The target is an EVE domain-containing protein from a Nitrososphaeria archaeon, possibly a single domain of it. The site is a surface of helices and adjoining loops, addressed by a 68-residue helical minibinder.

Target sequence: MVKSYLLRIADQSNEAVIFERRCYYTSLKRRFSRGDYVFFLMKREADSIIGYGVVDSVKELADITDSEERDFCINNRRYTKIELSEVHRFERHLPLRLVFPGLHRLGRALHGLELNEIEVRRIFDLEKICMEDEELWRKYVELGRRAKIL

Starting binder: MTSEERLLKLEISDLRTFIYDALDKRGYSFEEAEKAFEKLKEEWLKSGQTAEEFIKELEEELKKIDKQ

Structure prediction before any mutation:
Amino acid sequence: MVKSYLLRIADQSNEAVIFERRCYYTSLKRRFSRGDYVFFLMKREADSIIGYGVVDSVKELADITDSEERDFCINNRRYTKIELSEVHRFERHLPLRLVFPGLHRLGRALHGLELNEIEVRRIFDLEKICMEDEELWRKYVELGRRAKIL
Amino acid sequence: MTSEERLLKLEISDLRTFIYDALDKRGYSFEEAEKAFEKLKEEWLKSGQTAEEFIKELEEELKKIDKQ
């Protein structure tokens, strides 16, 4: 069964690692599997999804052979490397409030959150409309900005 | 595709997301939520209302049920 997760990006340097080198380093205890989707969450004015990746493999610290990479993992206490077969940056970020209009999930810890099939479908619905109709998207985003930001 | 068609798709997405979330937190299965969504989508389309108006009415109905 393919699972989907929300993974937080702390800053711009981590963003480049994901979209240029196609990997993500984490201390999370989730069991990521090949084919899983990971949606990347970054805070700008509000928490927003900026893209996604597809998991290819998962390496633990013992399996990471490059000394500089191992030092990075140790220094940052991130002992799991997720390698991605695909990465896709969205043209525009998707504010979480538009993804989770029901609010009950906004009260949960977001980093590592498993997304259900409907939430994943919602993300892609929004991204497609954002990509296809900039005027409609601006109107829709303005309406969303009037609501509380998580 | 026209802006009107894209707006309709967005409204369908709004309705789907609302119904699944509302029923999930009330303990309904995915299959039950899917059936409800398809039925309510038909009702919504016949109503002539925007998705926002229709969802507001659904919210009020759910609040009444929750208070019983």

The binder's first helix supplies most of the starting contacts, meeting hydrophobic target residues such as I118, I129 and Y140 and charged ones such as R121, R122 and D133. All structures and binding effects here are computed, and only experiments could confirm them. Each mutant of the binder is compared with the reference, the best design so far.

What verdict would you give L7->V, S13->R, R16->K and Y20->L for binding the target?

Result: Strongly unfavourable; predicted binding drops, and the mutant cannot be placed reliably. In the reference, binder S13 hydrogen-bonds to target R122 and D125, and Y20 rests on target I118. Arginine at 13 may crowd and repel R122, while lysine at 16 keeps a positive charge beside target R121.

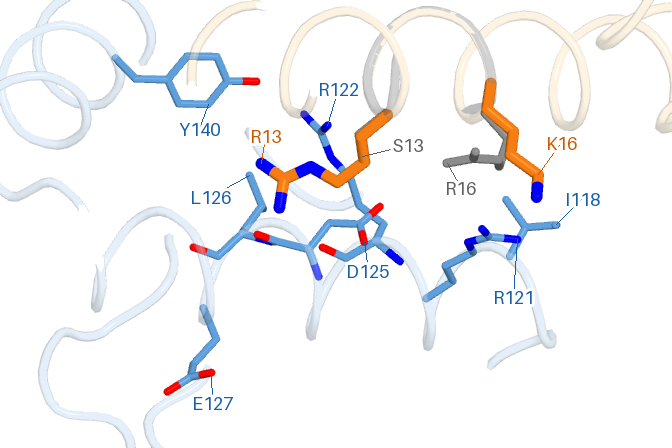
S13->R and R16->K overlaid on the reference pose near target R121, R122 and D125, with old side chains gray, new ones orange and target residues blue. The close-ups each come from a single predicted structure, whose polar contacts are dashed; the text follows the consensus of the predictions, so the two can differ.

Rate R6->L, L7->I, K9->E and Y20->F as a modification to binding.

Result: Very harmful, most likely, with no dependable pose predicted. Binder R6 forms salt bridges with target E132 and D133, which leucine cannot do. L7 and K9 only graze the target, but they and Y20 may share the blame.

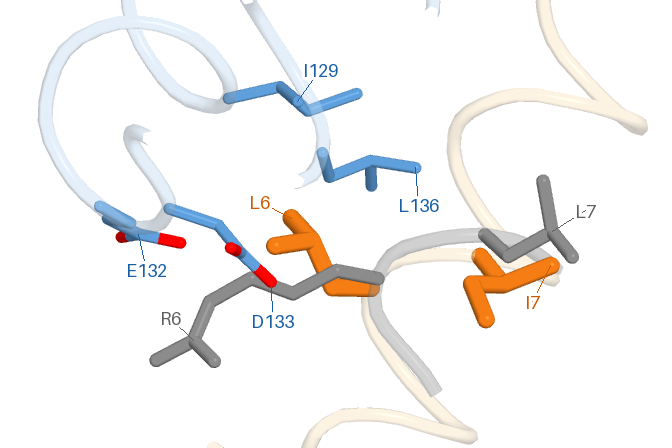
R6->L and L7->I overlaid on the reference pose near target I129, E132, D133 and L136.

Does the mutant with L10->F, D21->S and D24->S hold the target more tightly?

Result: Seemingly not; its predicted grip loosens greatly and its placement is uncertain. Binder L10 nestles against target I129 and Y140, whereas D21 and D24 make little or no contact. A rigid aromatic ring may fit poorly where leucine sits.

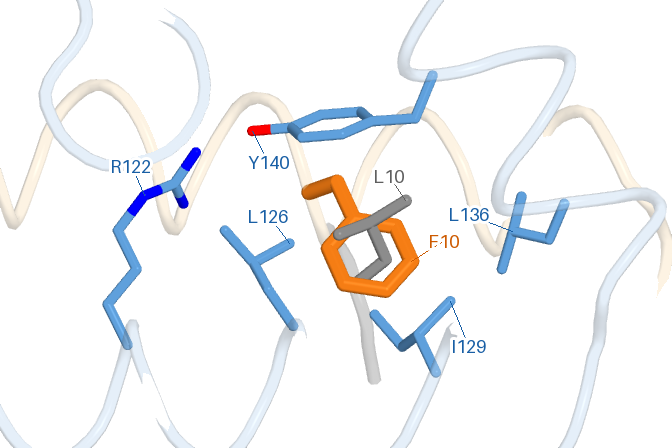
L10->F beside target L126, I129, L136 and Y140.

Is it worth making L10->Y and S13->T?

Result: Probably not; binding is predicted to fall steeply, with no clear docking position. Tyrosine brings bulk and a hydroxyl to the hydrophobic contact at binder position 10. Threonine keeps the hydroxyl of S13, but its branching could disturb the hydrogen bonds to target R122 and D125.

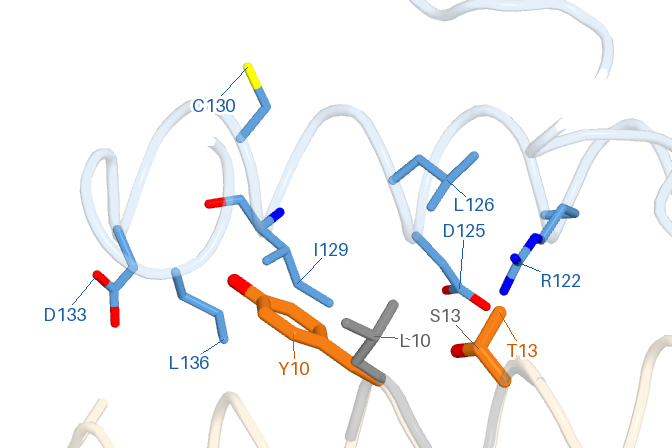
L10->Y and S13->T overlaid on the reference pose near target R122, D125 and I129.

Do R6->V, L10->H and Y20->F make a weaker or stronger partner?

Result: Much weaker, the predictions suggest, and the complex is poorly defined. Valine cannot pair with target E132 and D133, and histidine is a polar substitute for leucine against target I129 and Y140. Phenylalanine keeps the ring of binder Y20, making it the mildest change chemically.

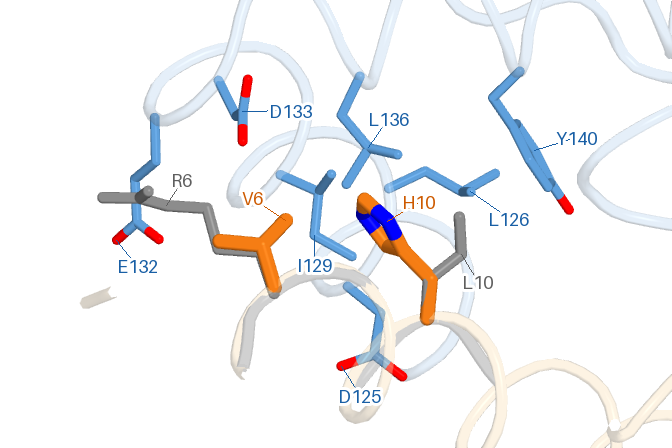
R6->V and L10->H overlaid on the reference pose near target I129, E132, D133 and Y140.

Could you say whether R6->K, L10->A and R16->E are favourable for binding?

Result: No, they are predicted to be highly unfavourable, and no trustworthy pose emerges. Lysine preserves the charge at binder position 6, and glutamate should suit nearby target R121. That leaves alanine, probably too short to cover target I129 and Y140, as the main suspect.

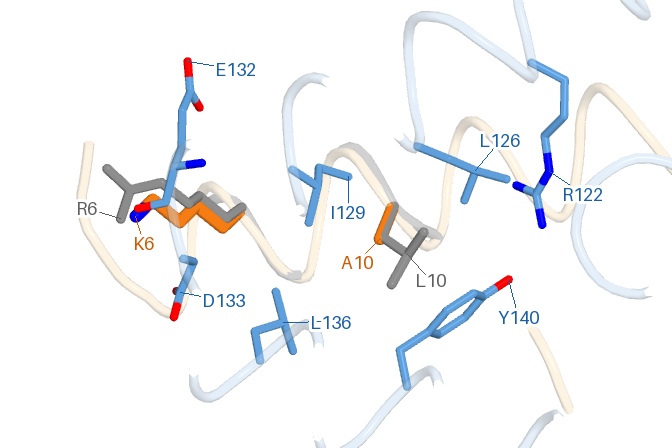
R6->K and L10->A overlaid on the reference pose near target I129, E132, D133 and Y140.

What is your verdict on R6->G, L7->V, K9->R and S13->A?

Result: Very unfavourable; computed binding goes down and the binder finds no settled position. Glycine removes the side chain that pairs with target E132 and D133, and tends to destabilize helices. Alanine also removes the hydroxyl that bonds to target R122 and D125.

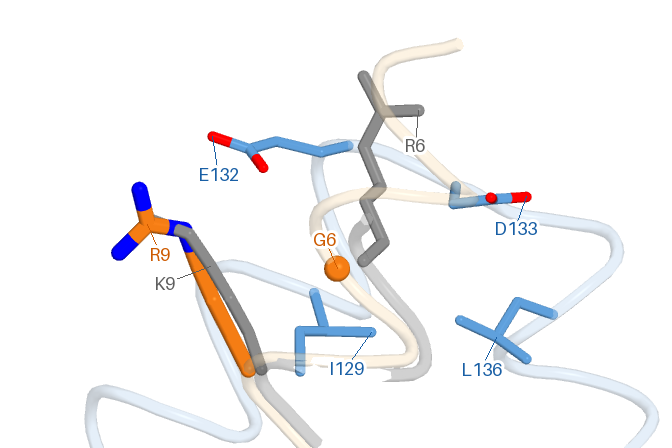
R6->G and K9->R overlaid on the reference pose near target I129, E132 and D133.

How would you rate R6->Y, L10->R and R16->K?

Result: Severely harmful to predicted binding, with the pose left in doubt. The binder gives up a positive charge beside acidic target E132 and D133 and gains one against hydrophobic I129 and Y140. Both changes look mismatched.

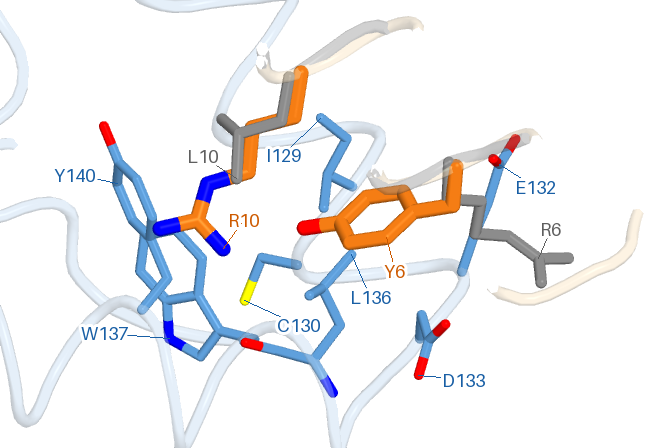
R6->Y and L10->R overlaid on the reference pose near target I129, D133, L136 and Y140.

Do M1->I and L10->K tighten the binder's hold?

Result: Seemingly not; the modelled grip is far looser, and no convincing complex forms. Binder M1 lies in a loop without lasting target contact. The likelier cause is therefore lysine at 10, whose charge would be costly to bury against target I129 and Y140.

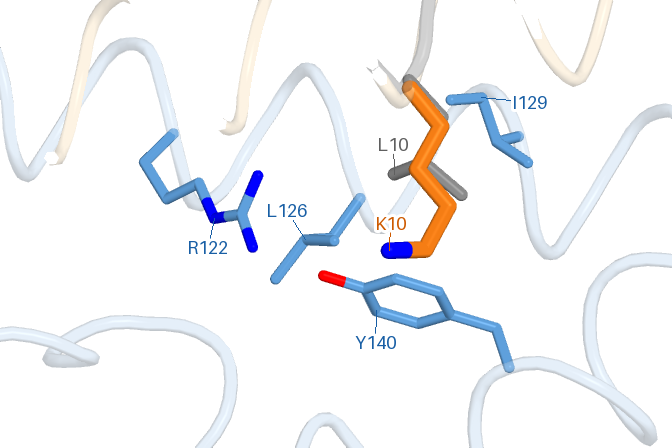
L10->K overlaid on the reference pose near target L126, I129 and Y140.

Are S3->R, D24->T and K25->R worth making?

Result: Probably, yes. A gain in binding is predicted, and this mutant becomes the reference. Binder S3 hydrogen-bonded to target D133; the longer arginine forms salt bridges with both D133 and E135, though it approaches positively charged target K139. Positions 24 and 25 make no steady contact in this pose.

Elsewhere, binder R6 loses both salt bridges, and F30 moves from target I118 to N116. The new charge pairs at position 3 plausibly outweigh the losses, but that mutation is not tested alone.

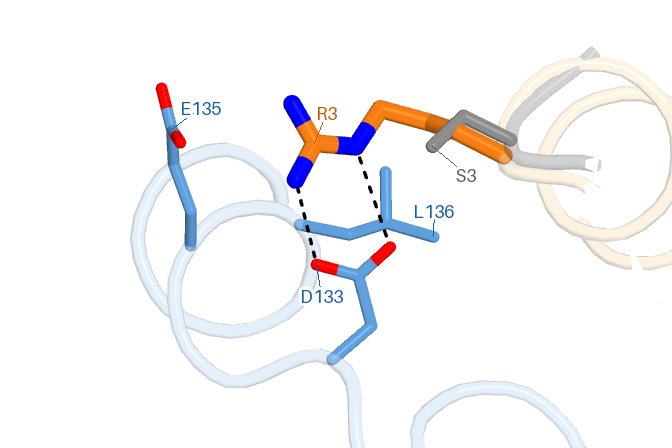
S3->R beside target D133, E135 and L136.

Is the mutant with R3->K and L10->Y a weaker or stronger partner?

Result: Far weaker by prediction, without a reliable pose. Lysine keeps the charge at binder position 3. L10, however, now sits among target I129, C130, L136 and Y140, and this second setback with tyrosine suggests the space suits leucine's shape.

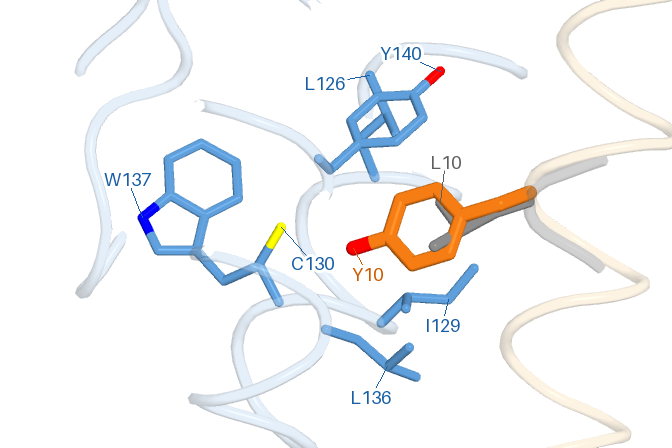
L10->Y beside target I129, C130, L136 and Y140.

Would you call T17->V and D21->S favourable for binding?

Result: Yes, a large gain is predicted, and both are carried forward. Binder T17 lay against target P101. Valine, similar in shape but nonpolar, instead contacts target F100, E119 and R122 as the pose shifts. Binder D21 only brushed target G102, whereas serine hydrogen-bonds to target E119, which aspartate would tend to repel.

Binder L7 now meets target Y140, R3 leans on K139, and R6 regains its salt bridge with D133, while R6 and K9 leave I129. The two mutations share the credit. D21->S also accompanied L10->F earlier, so a poor mutant need not condemn all its mutations.

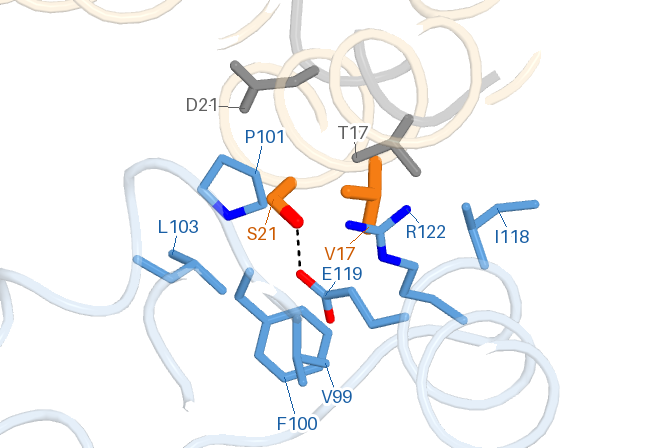
T17->V and D21->S beside target F100, P101, E119 and R122.

What verdict would you give R6->A, R25->L and E53->V?

Result: Strongly unfavourable; expected binding goes down. In the shifted reference, binder R25 lies against target L103 and L113, hydrogen-bonds to the E114 backbone and forms a salt bridge with E119. Leucine keeps none of this, suggesting that arginine's reach and charged tip matter.

Alanine at 6 still touches target L136 but loses the D133 salt bridge. Valine at 53, in the third helix, loses contact with target L150, and binder V17 slips off F100 and E119. Any of these losses could contribute.

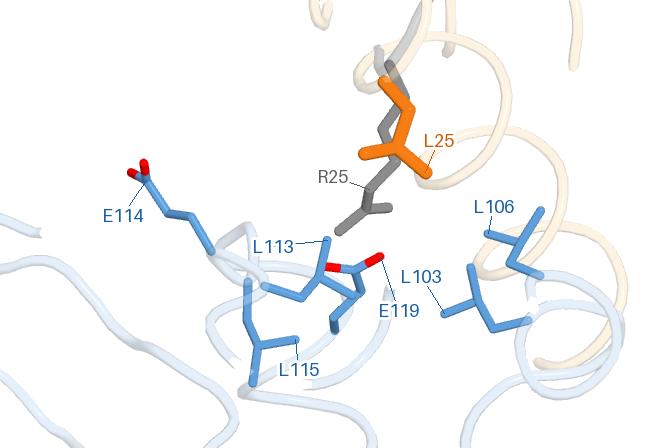
R25->L beside target L103, L113, E114 and E119.

Rate L7->F, L10->I, V17->G and K56->Y for their effect on binding.

Result: Very harmful, most likely; the predicted arrangement becomes unreliable. Binder L7 and L10 together cover target I129, L136, Y140 and L143, and both change shape here. Glycine removes the V17 side chain from target F100 and may weaken the helix. Binder K56 has no persistent contact to lose.

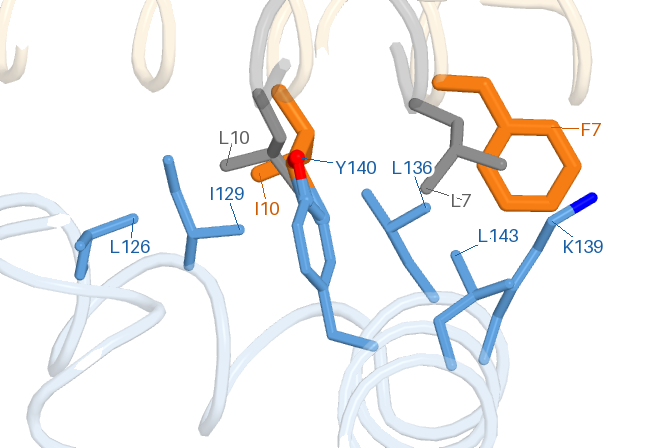
L10->I and L7->F beside target I129, L136, Y140 and L143.

Does the mutant with R16->E, E52->A and I65->V hold on more tightly?

Result: Seemingly yes; its predicted grip improves, and it becomes the reference. Binder R16 had no steady contact left, whereas glutamate lies against target I118 and forms a salt bridge with R121. This charge match is a plausible source of the gain, though it did not rescue the earlier mutant containing L10->A.

Alanine at 52 trades a salt bridge with target R97 and contact with A147 for contact with I149. Binder position 65 stays out of the interface, and R25 loses touch with target L103.

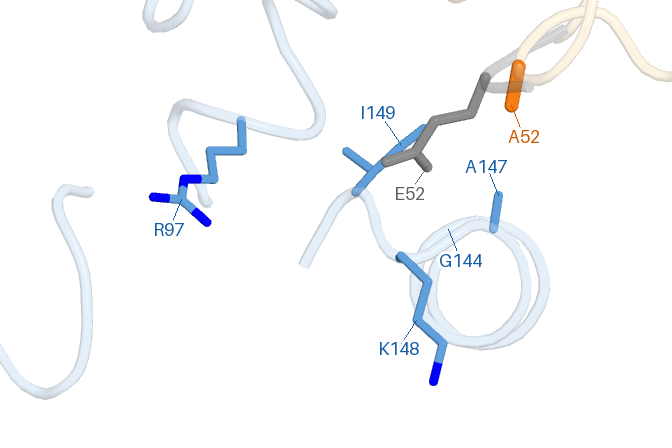
E52->A beside target R97, A147 and I149.

Is it worth making R3->M, T24->M, E32->D and Q49->M?

Result: Probably, yes. Binding is predicted to improve, and all four are kept. Methionine at binder position 3 gives up the salt bridges with target D133 and E135 but still lies along E135, L136 and K139. It also removes the like-charge encounter with K139, which may compensate.

At position 24, a hydrogen bond to target N116 becomes a packing contact, while binder F30 leaves N116. Positions 32 and 49 make no lasting target contact. These contacts do not single out a cause.

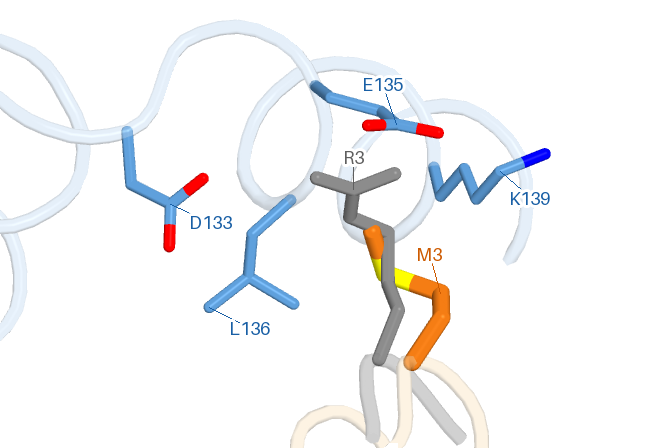
R3->M beside target D133, E135, L136 and K139.

This last mutant is the best design overall, predicted to bind far better than the start and with a confidently modelled interface.

Final binder: MTMEERLLKLEISDLEVFIYSALMRRGYSFEDAEKAFEKLKEEWLKSGMTAAEFIKELEEELKKVDKQ

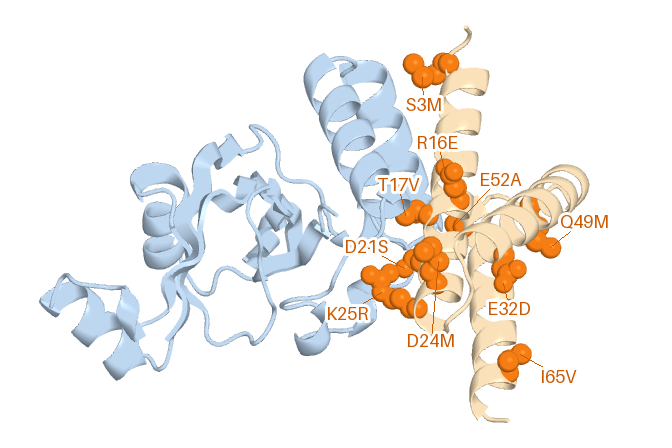
The whole final complex, with the target pale blue, the binder pale orange and side chains that differ from the start as orange spheres.

The predictions favor a binder whose first helix lays leucines at 7 and 10 against target L136 and Y140, with L10 also covering I129. Every mutant replacing L10 fares far worse, whether the substitute is aromatic, charged, smaller or differently branched, although each carries other mutations too. Nonpolar V17 suits target F100, and aromatic Y20 and F30 cover target I118. Position 3 is more tolerant, with a long side chain favored along target E135, L136 and K139.

Around these contacts, the predictions favor matched polar partners: binder R6 for target D133, S13 and D14 for R122, E16 for R121, and S21 and R25 for E119. They argue against burying charge or extra bulk at 10, putting glycine in the contact helix, stripping the arginines from 6 and 25, and placing like charges beside target E119, R121 or K139.